Nanobody design against a trypsin inhibitor from Rotaria, mutation by mutation

The target is a trypsin inhibitor from Rotaria, a protein named for blocking the protease trypsin, and the sequence used may be a single domain of it. The binder is a nanobody of 121 residues, and both chains are numbered sequentially. Every structure and every binding outcome described here was computed by a model; none was measured.

Target sequence: MCASPALCIAPRHVYAGIISNKTNKPVLCTIHYSSKANNNADESISVTLDSGGRAFIPEREYQPTPEATFTCRKIVSRIDVQADKQSFSLEQPFDGVTCPVTEWKFDIHDERIASINPNMQT

Starting nanobody sequence: QVQLQESGGGLVQPGGSLRLSCAASGRTSGIYLASWFRQAPGKEREFVATASWNDDNAFYADSVQGRFTVSRDNAKNTVYLQMNSLKPEDTAVYYCAIKQFRRYGPSKDYWGQGTQVTVSS

The predicted pose of the binder on its target:
Amino acid sequence: MCASPALCIAPRHVYAGIISNKTNKPVLCTIHYSSKANNNADESISVTLDSGGRAFIPEREYQPTPEATFTCRKIVSRIDVQADKQSFSLEQPFDGVTCPVTEWKFDIHDERIASINPNMQT
Amino acid sequence: QVQLQESGGGLVQPGGSLRLSCAASGRTSGIYLASWFRQAPGKEREFVATASWNDDNAFYADSVQGRFTVSRDNAKNTVYLQMNSLKPEDTAVYYCAIKQFRRYGPSKDYWGQGTQVTVSS
């Protein structure tokens, strides 16, 4: 969450979060990460979620060059869902993200993925 | 570009088994998902199974759950579909499809030309 009396102009990046299956059927999710400085560091992970299941989207790091002594955080760039009869996806920028976040929420519904600010849930 | 070569189809009796292969060649970096679809004459193409390219997660259509298994040989850029306990209703052209991640825009889909599986006595 950004706190500011001034405008937040930081990138709209998601580094980590939670993905939840709100459907009544199992799905396979693929989380894609991008690295701005190093195309070879792009990666994806997958998880199978039963009905009502959830999983963490972990933070991932990369070196921007082979010589770097520091790491950068990968950006969640896209989420793909494969269900029994269909597939669908959500790409960045994600609705509601106004600054870099390390805790975001994605809910899988029958034909879409919702992007949810966890700090505005009741 | 990615090119897909399916093989392993043929004629088999009910209750028999076949193993389909799908070999990917070309610019294969970024491939993350391999799927099998099938299409019987006069029917719409239907989903059969999908496997993650990078781990052991897989997902199957209800009609094949427990009979079909996907596997991979990453060194050969090849995915397999082991089909056991085949039924006449499994008769179809089987297509391999892969998804390749792209930094800009949607993932790229590639499709093979298909391999015929016929289950008949």

The site on the target is built mostly from strands, with V27, L28, T30 and H32 on one stretch, S44 to T48 on another, and R78 and Q82 close by. Loop residues P26, D42, A83, D84 and K85 border it, as do N39 and N40 from a helix. It therefore offers a greasy patch around P26 to L28, a polar strand around S46, and scattered charges. In the modelled starting complex, the binder's F59 covered P26, L28, A83 and D84, while its Y32 lay against T30, H32 and D80 and hydrogen-bonded to D80. Binder residues S52, D55 and N57 all hydrogen-bonded to S46, F101 sat on H32 and D42, and R103 paired with D42.

The first trial combined three mutations: Y to W at position 32, S to D at position 52 and F to Y at position 101. Once this variant is considered, binding of the nanobody to the target is expected to decrease greatly relative to the parent, which was kept. Y32 had combined ring contacts with a hydrogen bond to D80, S52 had hydrogen-bonded to S46, and F101 had rested on H32 and D42. The model found no dependable placement for the variant, so its new contacts cannot be read. W is bulkier than Y and lacks its hydroxyl, which may have mattered, but the three changes cannot be separated.

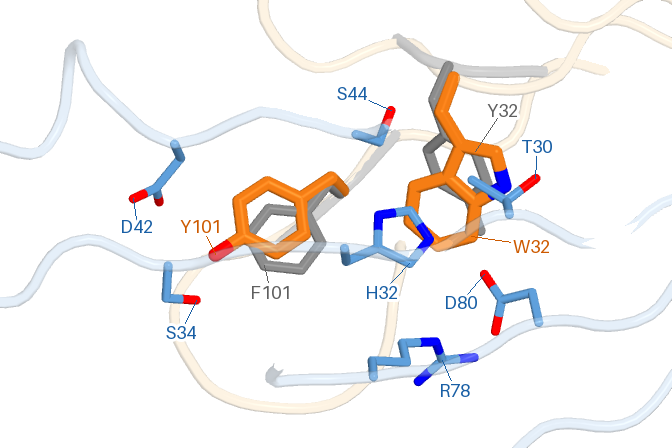
Close-up of Y to W at position 32 and F to Y at position 101, laid onto the earlier design's pose, with the old side chains gray, the new ones orange and target residues T30, H32, S34, D42, S44, R78 and D80 blue. These views use one predicted model apiece and draw its polar contacts as dashes; the text follows the consensus of the predictions, so the two can differ.

The second trial paired N to T at position 57 with F to G at position 101. The interaction between the target and this variant benefits, by prediction, and it became the new parent. N57 had hydrogen-bonded to S46 and its backbone; T57 instead rested against S46. F101 had covered H32 and D42, whereas G101, with no side chain, made no lasting contact. The hydrogen bonds from S52 and D55 to S46 disappeared as well. A tally of contacts would have suggested a loss, so the contacts do not explain the gain, and neither mutation can be credited alone.

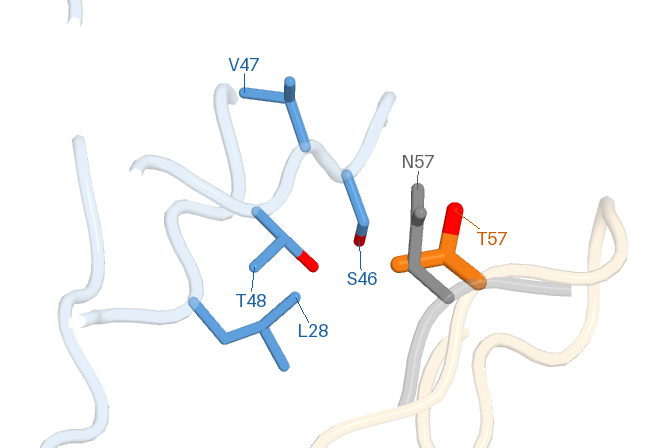
Close-up of N to T at position 57, with target residues L28, S46, V47 and T48.

The third trial made Y to F at position 32, L to A at position 33 and S to N at position 52. What this trio produces, where the target is concerned, is predicted to be much weaker binding, and the parent stayed in place. In the parent, Y32 lay on T30, H32 and S44 and hydrogen-bonded to R78 and D80, while L33 and S52 made only marginal contact, L33 with L28, T30 and S46, and S52 with S46. The variant had no pose worth trusting. F keeps the ring of Y but cannot make its hydroxyl hydrogen bonds, a plausible contributor that the two companion changes leave unproven.

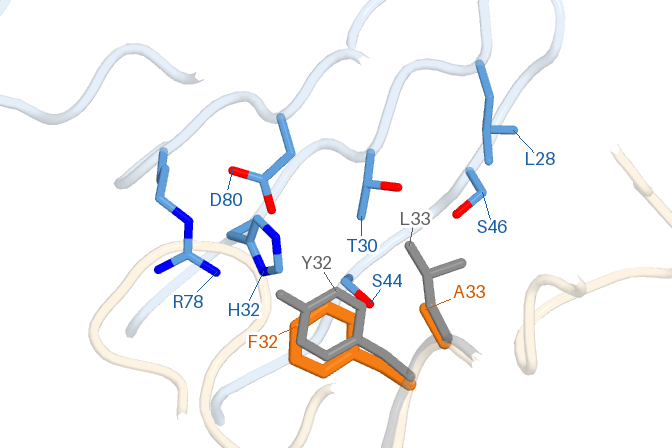
Close-up of Y to F at position 32 and L to A at position 33, laid onto the earlier design's pose, with target residues L28, T30, H32, S44, S46, R78 and D80.

The fourth trial changed one residue, D to N at position 55. Grafting it onto the parent is predicted to improve the nanobody's grip on the target, and the variant was carried forward. D55 had only grazed S46 in the parent, while N55 hydrogen-bonded to the backbone of S46. N is close to D in size but carries no charge, and that neutral, polar character probably suits this strand better. Since nothing else was altered, the gain belongs to this mutation.

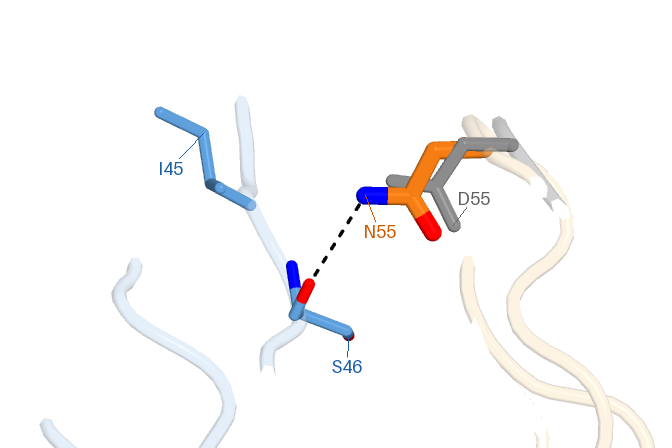
Close-up of D to N at position 55, with target residues I45 and S46.

The fifth trial brought in G to H at position 101, R to Y at position 102 and S to D at position 107. This variant should bind the target more tightly than the parent, according to the model, and it replaced it. H101 filled an empty spot, resting on E43 and hydrogen-bonding to S44. D107 exchanged a hydrogen bond with R78 for a salt bridge, a natural match of opposite charges. R102 had only brushed D42, and Y102 touched nothing steadily. Y32 also gained contact with S44, while N54 lost a hydrogen bond to S44 and R103 lost its contact with N38. The new contacts at 101 and 107 probably helped, but their shares are unknown.

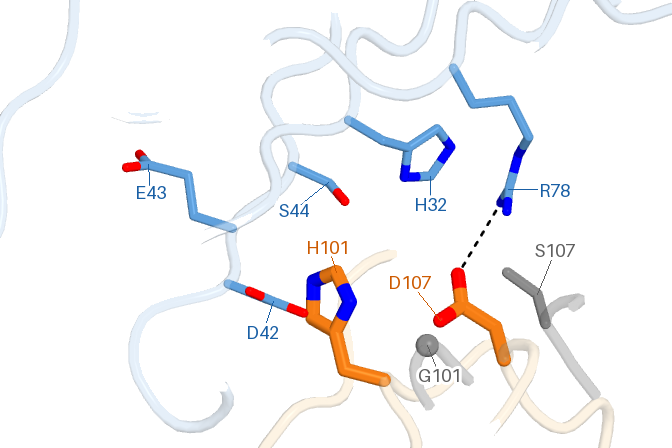
Close-up of G to H at position 101 and S to D at position 107, with target residues H32, D42, E43, S44 and R78.

The sixth trial joined F to D at position 59 with H to Y at position 101. Once the pair is considered, binding of the nanobody to the target is expected to fall a long way below the parent's, so the parent was retained. F59 had covered P26, V27, L28, T48, Q82 and A83, and H101 had held E43 and S44. No reliable pose emerged for the variant. A small, charged D is a poor substitute for an aromatic ring on a largely apolar patch, which probably contributed, though the change at 101 came with it.

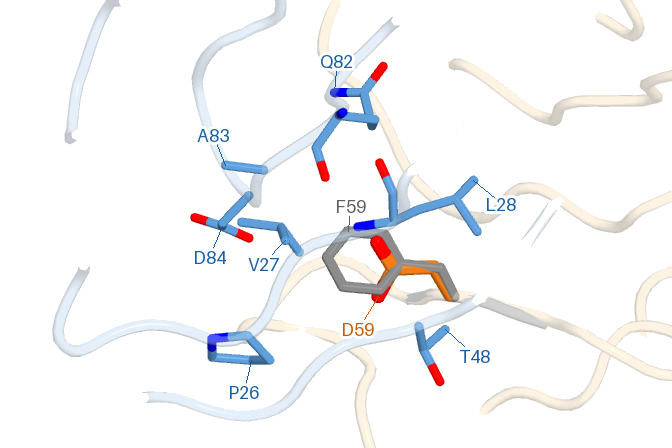
Close-up of F to D at position 59, laid onto the earlier design's pose, with target residues P26, V27, L28, T48, Q82, A83 and D84.

The seventh trial set S to R at position 52 beside T to S at position 57. The interaction between the target and this variant suffers badly in the prediction, and the parent was unchanged. S52 had made slight contact with S46, while T57 had hydrogen-bonded to the backbone of S46 and lain against S46 and V47. The model could not place the variant with confidence. R is far larger than S and charged, so crowding at 52 is one possible cause; S57 also lacks the methyl group of T, and the pair leaves the matter open.

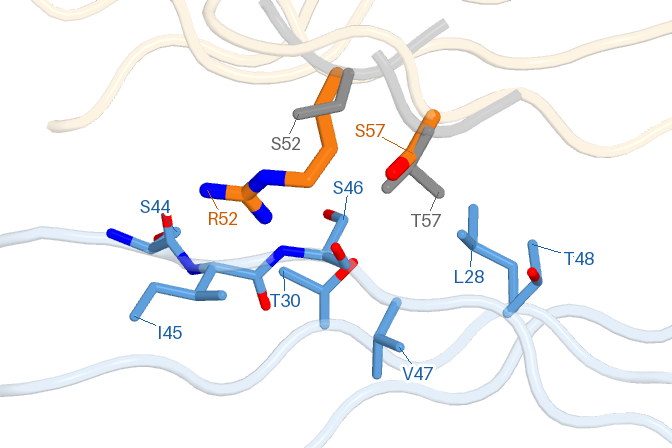
Close-up of T to S at position 57 and S to R at position 52, laid onto the earlier design's pose, with target residues L28, T30, S44, I45, S46, V47 and T48.

The eighth trial tested G to N at position 30. What it produces, where the target is concerned, is predicted to be essentially unaltered binding, and the parent was kept. Neither G30 nor N30 had a lasting contact with the target. Elsewhere, H101 gave up its hydrogen bond to S44 for contact and a hydrogen bond with D42, R103 gained a hydrogen bond to the backbone of S35, and the salt bridge between the binder's E46 and the target's K85 was lost. These gains and losses may simply have offset one another.

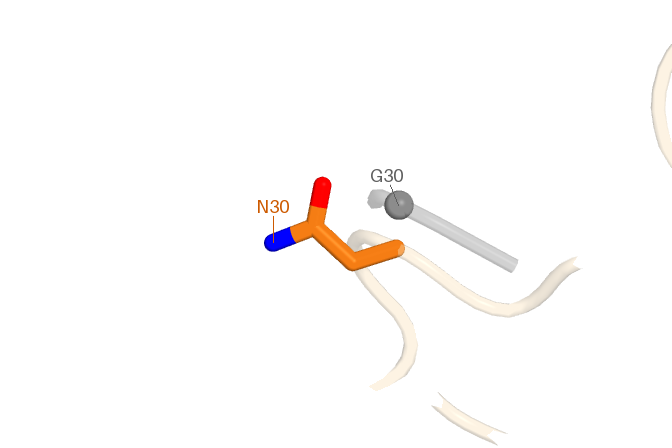
Close-up of G to N at position 30, where no target residue is close enough to be drawn.

The ninth trial combined Y to K at position 32 with N to H at position 55. Grafting both onto the parent is predicted to loosen its grip on the target, and they were not kept. The nanobody settled in a different pose, with K32 against D50 and H55 against P26. Gone were the contacts of Y32 with T30, H32, S44 and R78, and the hydrogen bond from N55 to the backbone of S46. K is positively charged, so a place beside R78 would probably suit it poorly, but the shifted pose prevents a verdict on either residue.

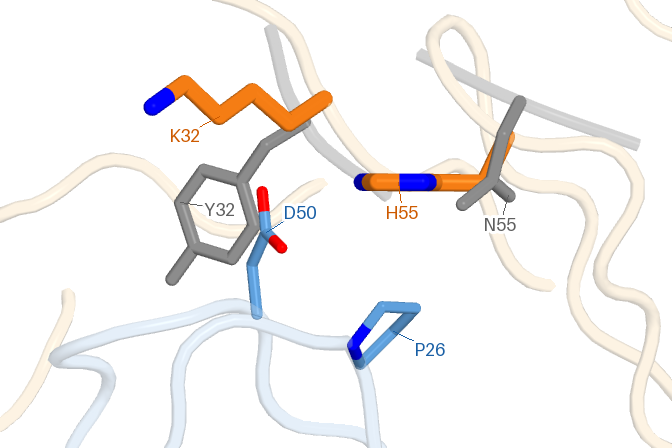
Close-up of Y to K at position 32 and N to H at position 55, with the old binder laid onto the new pose and target residues P26 and D50.

The tenth trial changed L to Y at position 33. This variant should bind the target far less tightly than the parent, by the model's estimate, and the parent stood. L33 had made only slight contact with T30 and S46, and the variant gave no trustworthy pose. The small contact lost does not account for so large a drop. Y is bulkier than L, so a lack of room is a reasonable guess.

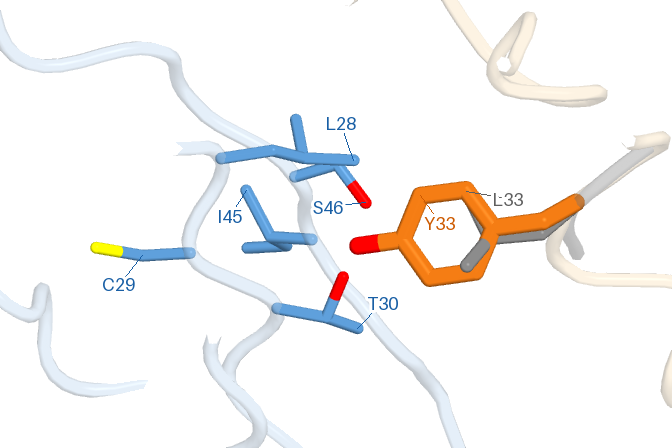
Close-up of L to Y at position 33, laid onto the earlier design's pose, with target residues L28, C29, T30, I45 and S46.

The eleventh trial made T to E at position 57. Once this variant is considered, binding of the nanobody to the target is expected to decrease sharply relative to the parent, which was retained. E57 still lay against S46 and V47 and hydrogen-bonded to T48 and its backbone, but the hydrogen bond to the backbone of S46 was gone. The salt bridge from E46 to K85 and the contact of F59 with T48 went too. The longer, charged side chain may have disturbed its surroundings, although the contacts only partly explain the size of the loss.

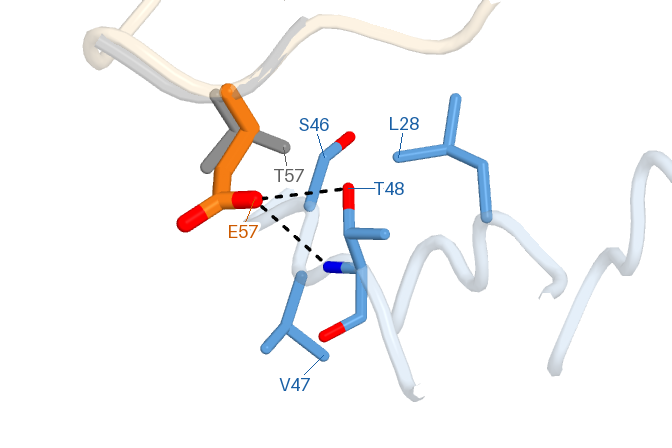
Close-up of T to E at position 57, with target residues L28, S46, V47 and T48.

The twelfth trial put Y to L at position 32 together with L to F at position 33. The interaction between the target and this variant suffers heavily, as modelled, and the parent remained. Y32 had lain on T30, H32 and S44 with a hydrogen bond to R78, and L33 had made slight contact with T30 and S46. The variant's placement was too uncertain to interpret. L offers neither a ring nor a hydroxyl, which could explain part of the loss, with F33 a second suspect.

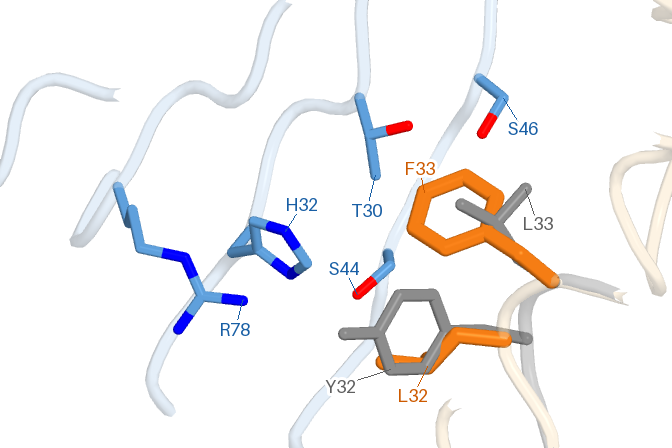
Close-up of Y to L at position 32 and L to F at position 33, laid onto the earlier design's pose, with target residues T30, H32, S44, S46 and R78.

The thirteenth trial tested Y to T at position 32 by itself. What it produces, where the target is concerned, is predicted to be much weaker binding, and the parent was kept. T32 only skimmed S44, leaving T30, H32 and R78 without their former partner. H101 lost its hydrogen bond to S44, F59 lost contact with T48, and D107 came near D80, a like charge. T has a hydroxyl but no ring, so the small side chain probably could not span the surface that Y32 had covered.

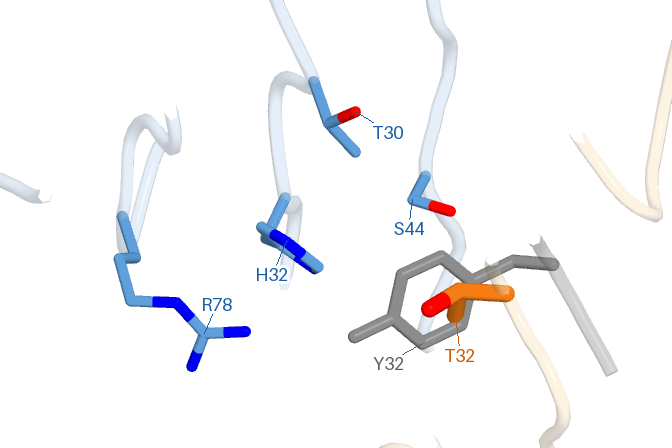
Close-up of Y to T at position 32, with target residues T30, H32, S44 and R78.

The fourteenth trial changed N to F at position 55. Grafting it onto the parent is predicted to loosen its grip on the target severely, and the parent held its place. N55 had hydrogen-bonded to the backbone of S46, and the variant yielded no pose that could be relied on. F is large and apolar and its side chain cannot make that hydrogen bond, the likeliest reason for the loss.

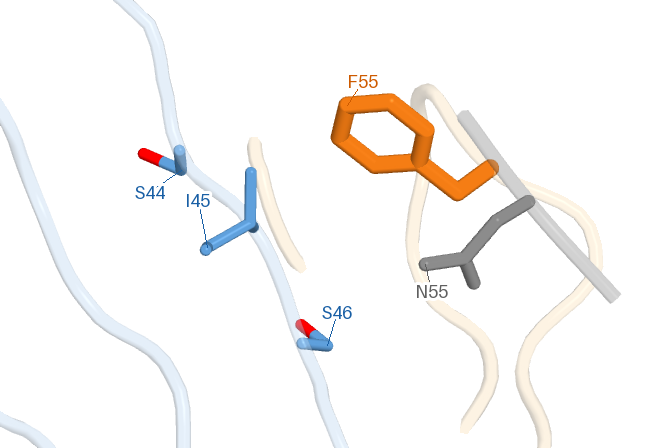
Close-up of N to F at position 55, with target residues S44, I45 and S46.

The fifteenth trial made F to L at position 59. This variant should bind the target far less tightly than the parent, the model predicts, and it was set aside. L59 kept P26, V27 and L28 but lost T48, Q82 and A83. E46 lost its salt bridge with K85, D62 lost a hydrogen bond from its backbone to D84, and Y32 exchanged R78 for D80. New contacts from L33 to L28 and from F47 to D84 did not compensate. L is apolar but smaller than F, so greasy character alone seems insufficient here.

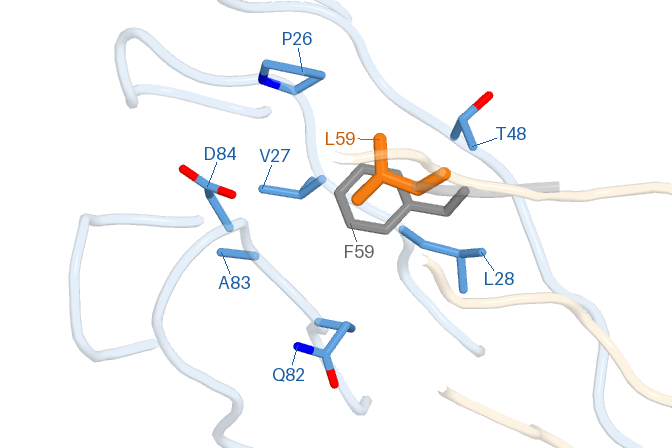
Close-up of F to L at position 59, with target residues P26, V27, L28, T48, Q82, A83 and D84.

The sixteenth trial combined Y to F at position 32, T to P at position 57 and H to Y at position 101. Once the three are considered, binding of the nanobody to the target is expected to drop far below the parent's, and the parent stayed. At stake were the hydrogen bond from Y32 to R78, the one from T57 to the backbone of S46, and the contacts of H101 with E43 and S44. No firm pose was obtained. Neither F nor P has a side chain that can hydrogen-bond, a likely part of the cause, but the mutations were not tested apart.

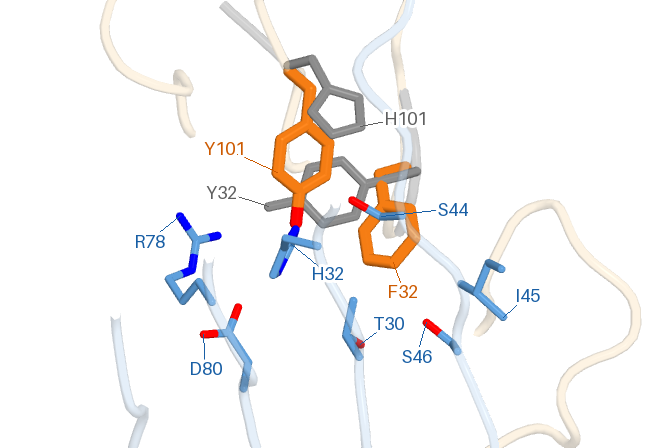
Close-up of Y to F at position 32 and H to Y at position 101, laid onto the earlier design's pose, with target residues T30, H32, S44, I45, S46, R78 and D80.

The best design overall was therefore the parent established in the fifth trial, which carries N55, T57, H101, Y102 and D107 and is predicted to bind far better than the starting nanobody.

Final nanobody sequence: QVQLQESGGGLVQPGGSLRLSCAASGRTSGIYLASWFRQAPGKEREFVATASWNNDTAFYADSVQGRFTVSRDNAKNTVYLQMNSLKPEDTAVYYCAIKQHYRYGPDKDYWGQGTQVTVSS

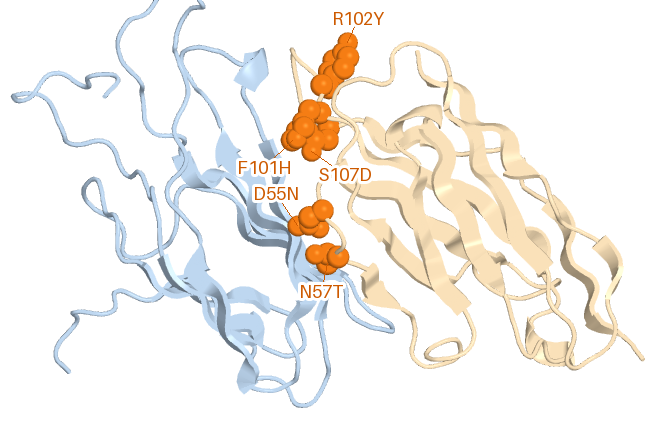
The whole final complex, with the target pale blue, the binder pale orange and the side chains that differ from the start shown as orange spheres.

Taken together, the predictions favor a binder that keeps a broad aromatic side chain on the greasy patch and small, neutral, polar ones along the strand at S46. Position 59 calls for F over P26, V27, L28, T48, Q82 and A83; L alone was too small, and D failed in company. Position 32 calls for Y, which joins a ring over T30, H32 and S44 to a hydrogen bond with R78. T failed there by itself, and W, F, K and L all failed alongside other changes. Position 55 wants N, since both D and F were worse in single comparisons. Position 57 is well served by T, which reaches the backbone of S46, while E should be avoided; S and P remain less certain because they were tested only in combination. L33 is best left alone, as Y there was costly despite the slight contact it replaced, and S52 is safest unchanged, though D, N and R were never tried separately. In the third CDR, H101 beside E43 and S44 and D107 opposite R78 look favorable, but they arrived together with Y102, so their individual worth is unsettled. Y at 101 appeared only in losing combinations and is merely suspect. The broader caution is to avoid bulk or charge on the S46 strand, and to remember that a count of contacts did not always foretell the predicted outcome.